Client: My target is an ABM domain-containing protein from Cupriavidus, and the site is a helix with the strands beside it. The binder is a nanobody, numbered sequentially along its chain.

Target sequence: MIKEIAQITIKPGMDKQFEHGVSQATPLFLRSHGCHGVQLFRSIEQPDQYTLVVDWETVDDHMVLFRESPEFQQWRGLVAETFAAPPHVHHESKVL

Starting nanobody: EVQLVESGGGLVQPGGSLTLSCAASGSIGIIIEMAWYRQAPGKKRELVAGIREDGRAEYMDSVKGRFTISRDNAKNSVYLQMNSLRAEDTAVYYCAAIILKDGVFRRYWGQGTLVTVSS

A model of the two together, with the target as the first chain:
Amino acid sequence: MIKEIAQITIKPGMDKQFEHGVSQATPLFLRSHGCHGVQLFRSIEQPDQYTLVVDWETVDDHMVLFRESPEFQQWRGLVAETFAAPPHVHHESKVL
Amino acid sequence: EVQLVESGGGLVQPGGSLTLSCAASGSIGIIIEMAWYRQAPGKKRELVAGIREDGRAEYMDSVKGRFTISRDNAKNSVYLQMNSLRAEDTAVYYCAAIILKDGVFRRYWGQGTLVTVSS
């Protein structure tokens, strides 16, 4: 089990549109092979910045299977308008 | 703990009908979607039909017009009416639910129920 960590900066005034889009997209993630959970966090210090945390069985489930799926295109359609810059994405494993 | 329990599987002749049932129980948060998936031997698990909390349903193309998904909110239950069954519908059918609980959206699975369509 690994975590996708997506750091996303949102255009001014589009925070509610982004949050709604993420909420609508949770079935797209959770229907995908290897996906087990979705959470969204908003930075307190920089409120235009969010962190999307997605639980995957493997990195390839995210970077290959999901990224090449129709569900990924639907996810982009729900949220990409709100992005101020390309998201920064990395993967982490839980150690404790 | 959330538990999903399927029932209604069995052996049926081609052209026959079955109704699958699934009930959610335990410490349930908010159910966003209930769905039926199936997995035939050597095949990937695939979405058959899903129904959202507002009653909107979706179906895979091969079952449209033959299968109907419905939901009883009072019983936290989902049903799949399967008509005009074909050999290709033979699979283990899994109930699934997407649930918001403790701030996390998660998908839960039942144990599966076998449907066999054979002469």

Consultant: The structures and binding changes here are all predicted, not measured. The starting nanobody, our working design until a mutant beats it, has no reliably placed binding pose.

Client: What does I98F, in CDR3, do to the interaction?

Consultant: Nothing notable is predicted. The pose stays uncertain, so there are no contacts to compare.

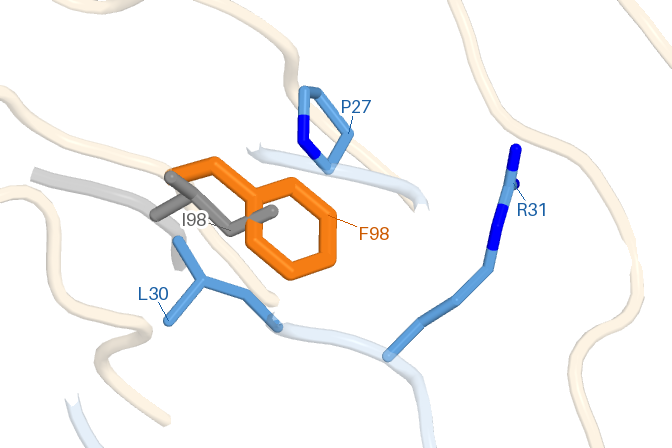
I98F near target P27, L30 and R31, with the old side chain gray, the new one orange and target residues blue. Throughout, dashed lines are the polar contacts of just the one model drawn; the text counts only contacts that most of the models share.

Client: Would R107Y, also in CDR3, lose grip?

Consultant: No, its predicted grip stays about the same. Trading a positive charge for a ring leaves the pose unresolved.

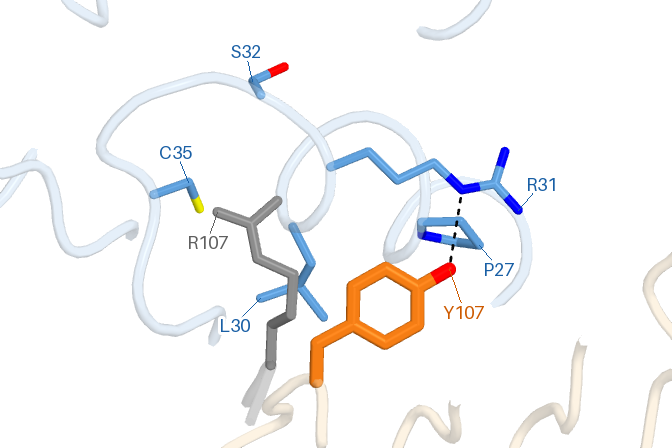
R107Y near target P27, L30 and R31.

Client: Is E58I/V104P positive, negative or null for affinity?

Consultant: Negative, by prediction. Without a dependable pose, the loss cannot be traced to either the CDR2 or the CDR3 replacement, and neither is kept.

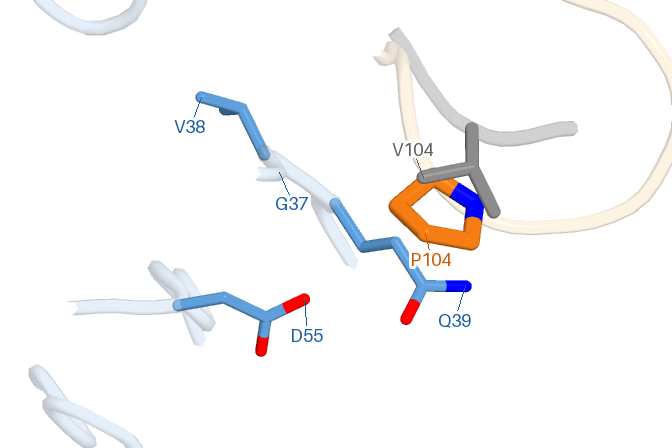
V104P near target G37, V38, Q39 and D55.

Client: What's the binding outcome of F105W?

Consultant: A predicted improvement, and it enters the working design. A defined pose emerges, with W105 of CDR3 against target V22, S23, T26, V38, Q39 and L40, and its backbone hydrogen-bonded to that of V38. The larger ring may help by spanning helix and strand.

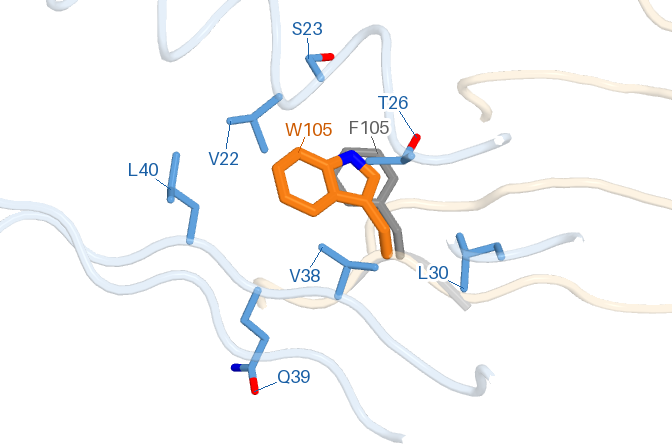
F105W among target V22, S23, T26, V38, Q39 and L40.

Client: What does I32N do to the interaction?

Consultant: It greatly tightens the modelled interaction and is carried forward. In CDR1, I32 only grazes target T26, whereas N32 hydrogen-bonds to the target's S23 backbone and rests on P27. An amide probably suits this polar backbone better. Binder V104 also gains target G37, while W105 gives up V22, S23 and Q39.

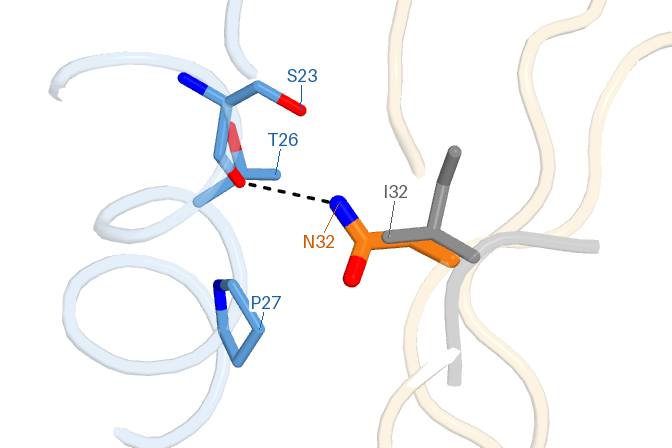
I32N beside target S23, T26 and P27.

Client: Would the E33Y mutant lose grip?

Consultant: Yes, its predicted grip loosens sharply. Either CDR1 side chain lies against target P27, but tyrosine forfeits the salt bridge to target R31. A new bridge from binder R106 to target D55 apparently cannot compensate.

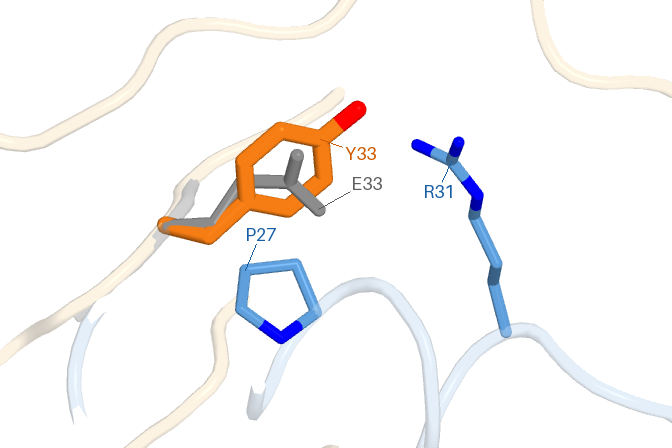
E33Y beside target P27 and R31.

Client: How do you rate R56K for affinity?

Consultant: Null is the expectation. Neither side chain at this CDR2 position steadily touches the target. Binder R52 loses its hydrogen bond to the target's Q24 backbone but also escapes the like charge of R31.

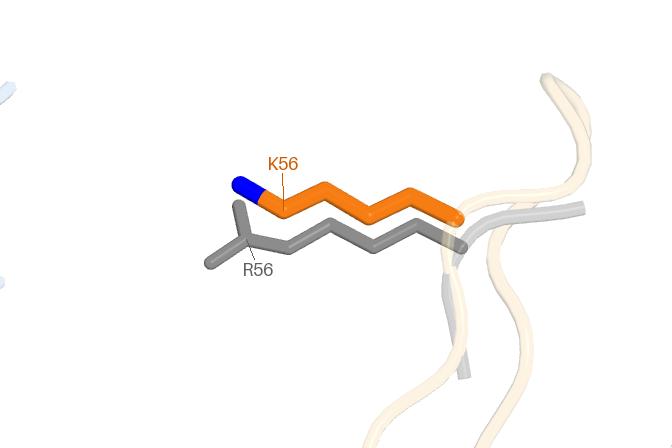
R56K, with no target residue close enough to draw.

Client: What's the binding outcome of I98K?

Consultant: A large predicted reduction. I98 sits against target P27 and L30, and with lysine the pose becomes unreliable. Burying a charge on that nonpolar patch is probably costly.

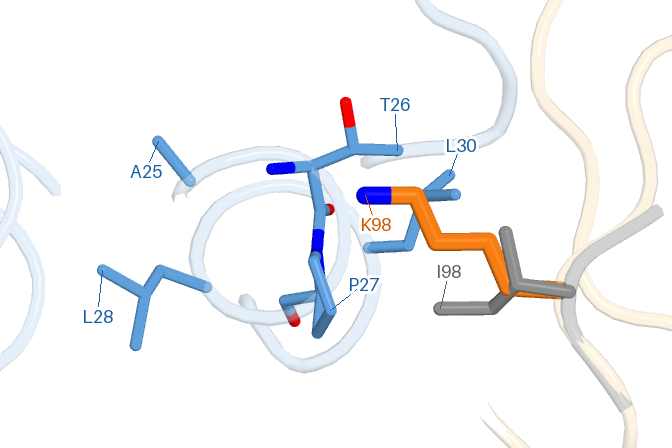
I98K laid onto the earlier pose, near target T26, P27 and L30.

Client: What does E58R do to the interaction?

Consultant: It loosens the computed interaction. E58 forms a salt bridge with target R31; arginine instead hydrogen-bonds to that residue's backbone, and the pose shifts. Binder I98 and W105 gain contacts, but N32 loses its hydrogen bond and E33 its salt bridge. Charge repulsion may drive the move.

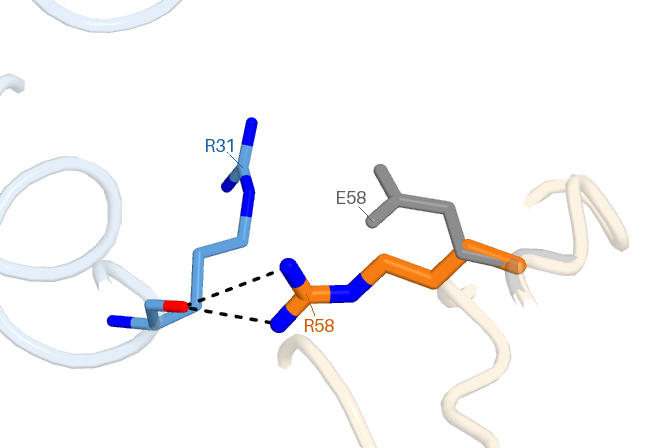
E58R near target R31, with the old binder laid onto the new pose.

Client: Would R52T lose grip?

Consultant: No, its modelled grip holds, though without a gain R52 stays. This CDR2 arginine hydrogen-bonds to target Q24 and touches P27, but lies near the positive R31. Threonine makes no lasting contact, so lost attraction and relieved repulsion may cancel.

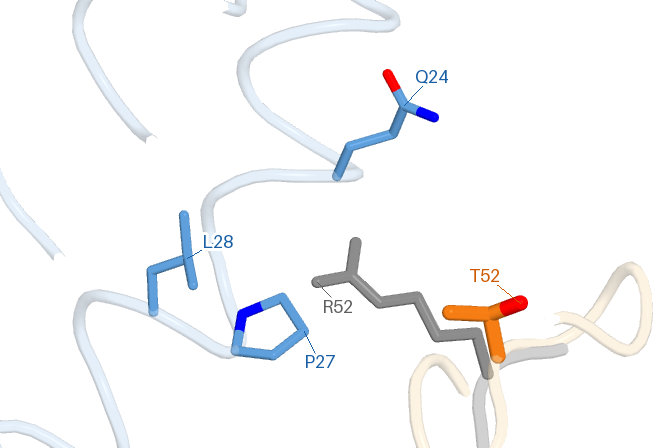
R52T near target Q24, P27 and L28.

Client: Rate E58L for affinity.

Consultant: Strongly negative, by prediction. Leucine cannot form the salt bridge to target R31, and no trustworthy pose remains, suggesting that this charge pair helps position the binder.

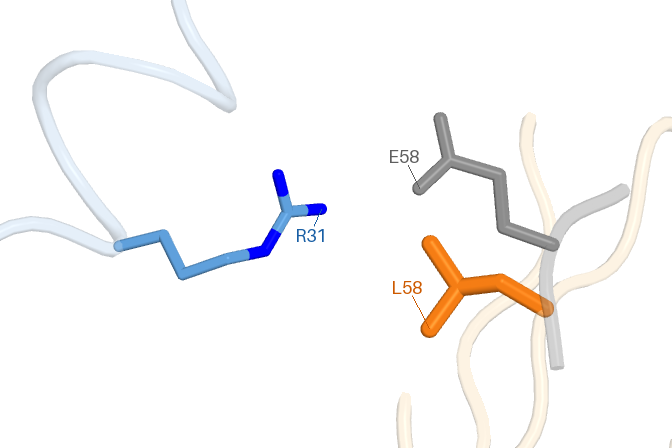
E58L near target R31.

Client: What's the binding outcome of E58D?

Consultant: No meaningful shift is predicted, so E58 stays. The shorter aspartate still bridges to target R31, so charge seems to matter more than length.

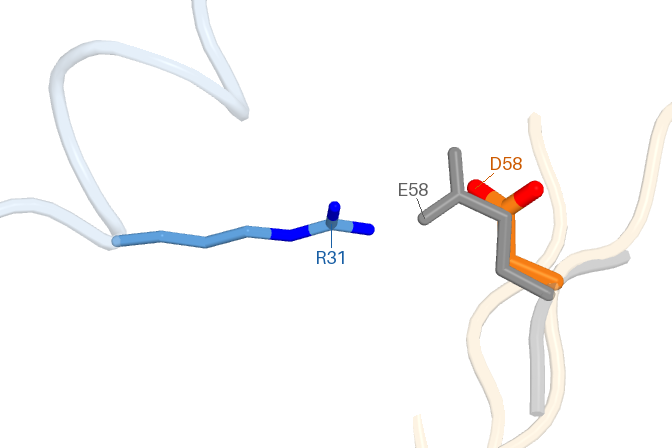
E58D near target R31.

Client: What does W105V do to the interaction?

Consultant: It greatly loosens the predicted interaction. W105 lies against target T26 and V38 and pairs with the V38 backbone; with valine the pose is uncertain. Valine has the same backbone groups, so the pairing probably needs support from a larger side chain.

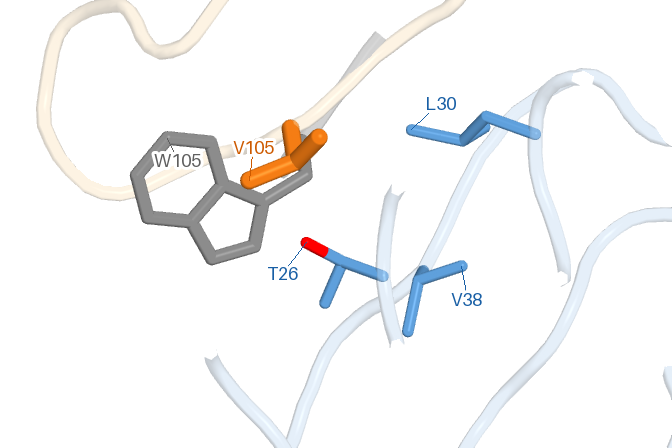
W105V near target T26, L30 and V38.

Client: Would R106Y lose grip?

Consultant: Yes, a much looser grip is expected. In CDR3, R106 only brushes target L30, H36, G37 and D55, and tyrosine still brushes L30 and H36. Such light contacts don't explain so large a loss.

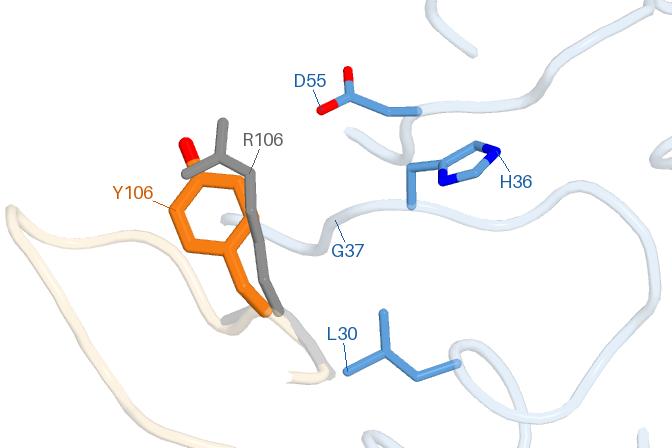
R106Y near target L30, H36, G37 and D55.

Client: Is N32D positive, negative or null?

Consultant: Strongly negative for predicted affinity. The pose, with N32 meeting target S23 and P27, is no longer dependable. Aspartate is similar in shape but charged, and cannot donate a hydrogen bond to the S23 backbone, which is the likely problem.

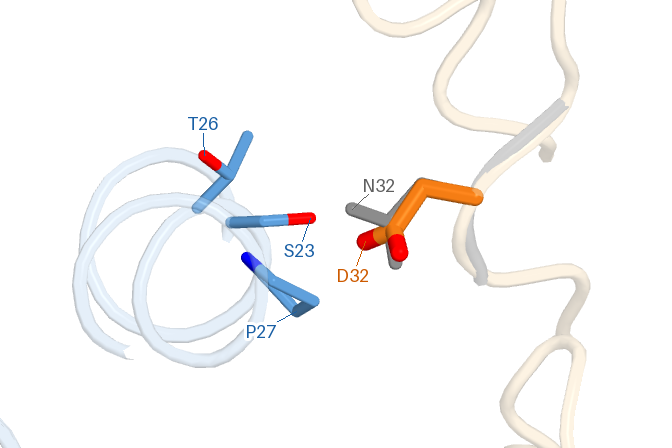
N32D laid onto the earlier pose, beside target S23, T26 and P27.

Client: What's the binding outcome of I98Y?

Consultant: A computed reduction. Tyrosine still covers target P27 and L30, but binder R52 loses its hydrogen bond to the target's Q24 backbone. R56K loses that bond harmlessly, so the contacts leave this unexplained; the ring may simply fit less well.

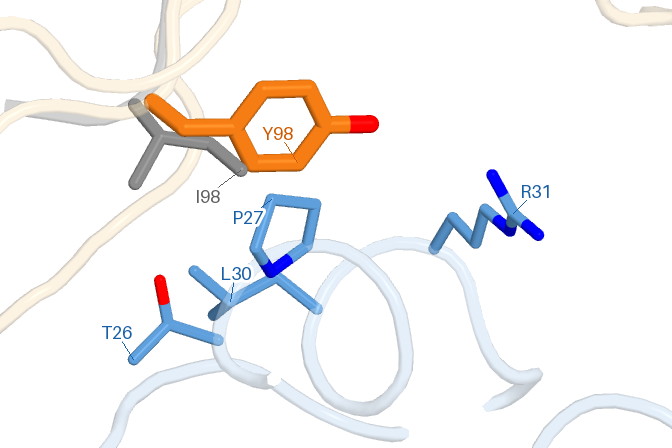
I98Y beside target T26, P27, L30 and R31.

Client: What does R52Y do to the interaction?

Consultant: It loosens the modelled interaction. Tyrosine keeps contact with target P27 but loses the hydrogen bonds to Q24. Threonine sheds those without penalty, so the rigid ring's bulk is a likelier cause.

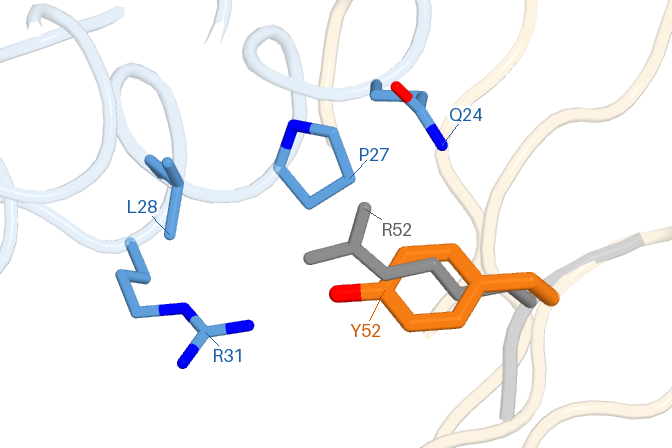
R52Y near target Q24, P27, L28 and R31.

Client: Would R56T/W105F lose grip?

Consultant: No, its predicted grip tightens, and both replacements enter the working design. Position 56 still has no steady contact. F105 keeps target T26 and the backbone bond to V38, though it no longer packs against V38. Binder N32 adds a hydrogen bond to target S23, and binder R52 settles against target Q24. Neither replacement can be credited alone, but the original phenylalanine evidently suffices in this setting.

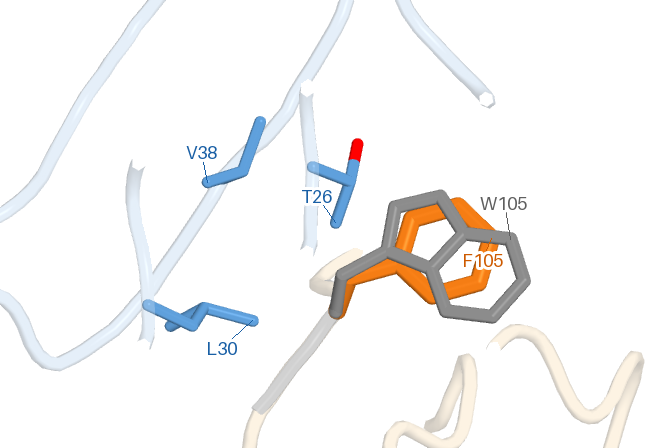
W105F beside target T26, L30 and V38.

Client: Rate R52M for affinity.

Consultant: Positive, by prediction, and it is kept. Methionine gives up the hydrogen bonds to target Q24 but still lies against Q24 and P27, with no charge to repel R31. Binder N32 loses its contact with P27. Threonine and tyrosine also remove the charge, so the gain probably needs methionine's flexible packing too.

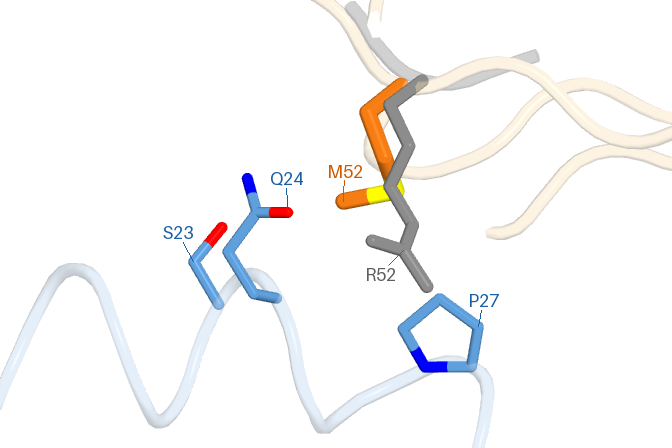
R52M beside target S23, Q24 and P27.

Client: Which design is best overall?

Consultant: I32N/R52M/R56T, with position 105 back at phenylalanine. It has a confidently modelled interface and is predicted to bind far better than the start.

Its sequence: EVQLVESGGGLVQPGGSLTLSCAASGSIGIINEMAWYRQAPGKKRELVAGIMEDGTAEYMDSVKGRFTISRDNAKNSVYLQMNSLRAEDTAVYYCAAIILKDGVFRRYWGQGTLVTVSS

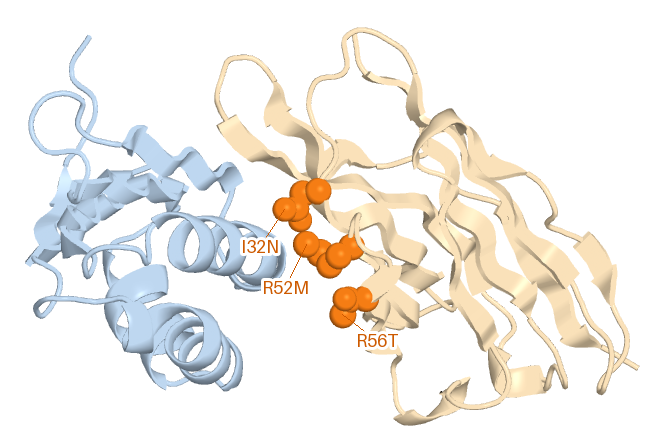
The final complex, with the target pale blue, the binder pale orange and side chains that differ from the start as orange spheres.

Client: What does this target want from a binder?

Consultant: The predictions favor acidic side chains at binder positions 33 and 58 to pair with target R31, and a neutral hydrogen-bond donor at 32 for target S23. Along the helix they favor nonpolar side chains without rings: M52 on target Q24 and P27, and I98 on target T26, P27 and L30. An aromatic residue at 105 rests on target T26 and pairs its backbone with V38, while binder V104 covers target G37 and Q39, and binder R107 hydrogen-bonds to the target's L30 backbone.

They disfavor losing either acid, aspartate at 32, lysine at 98, valine at 105, and tyrosine at 52, 98 or 106.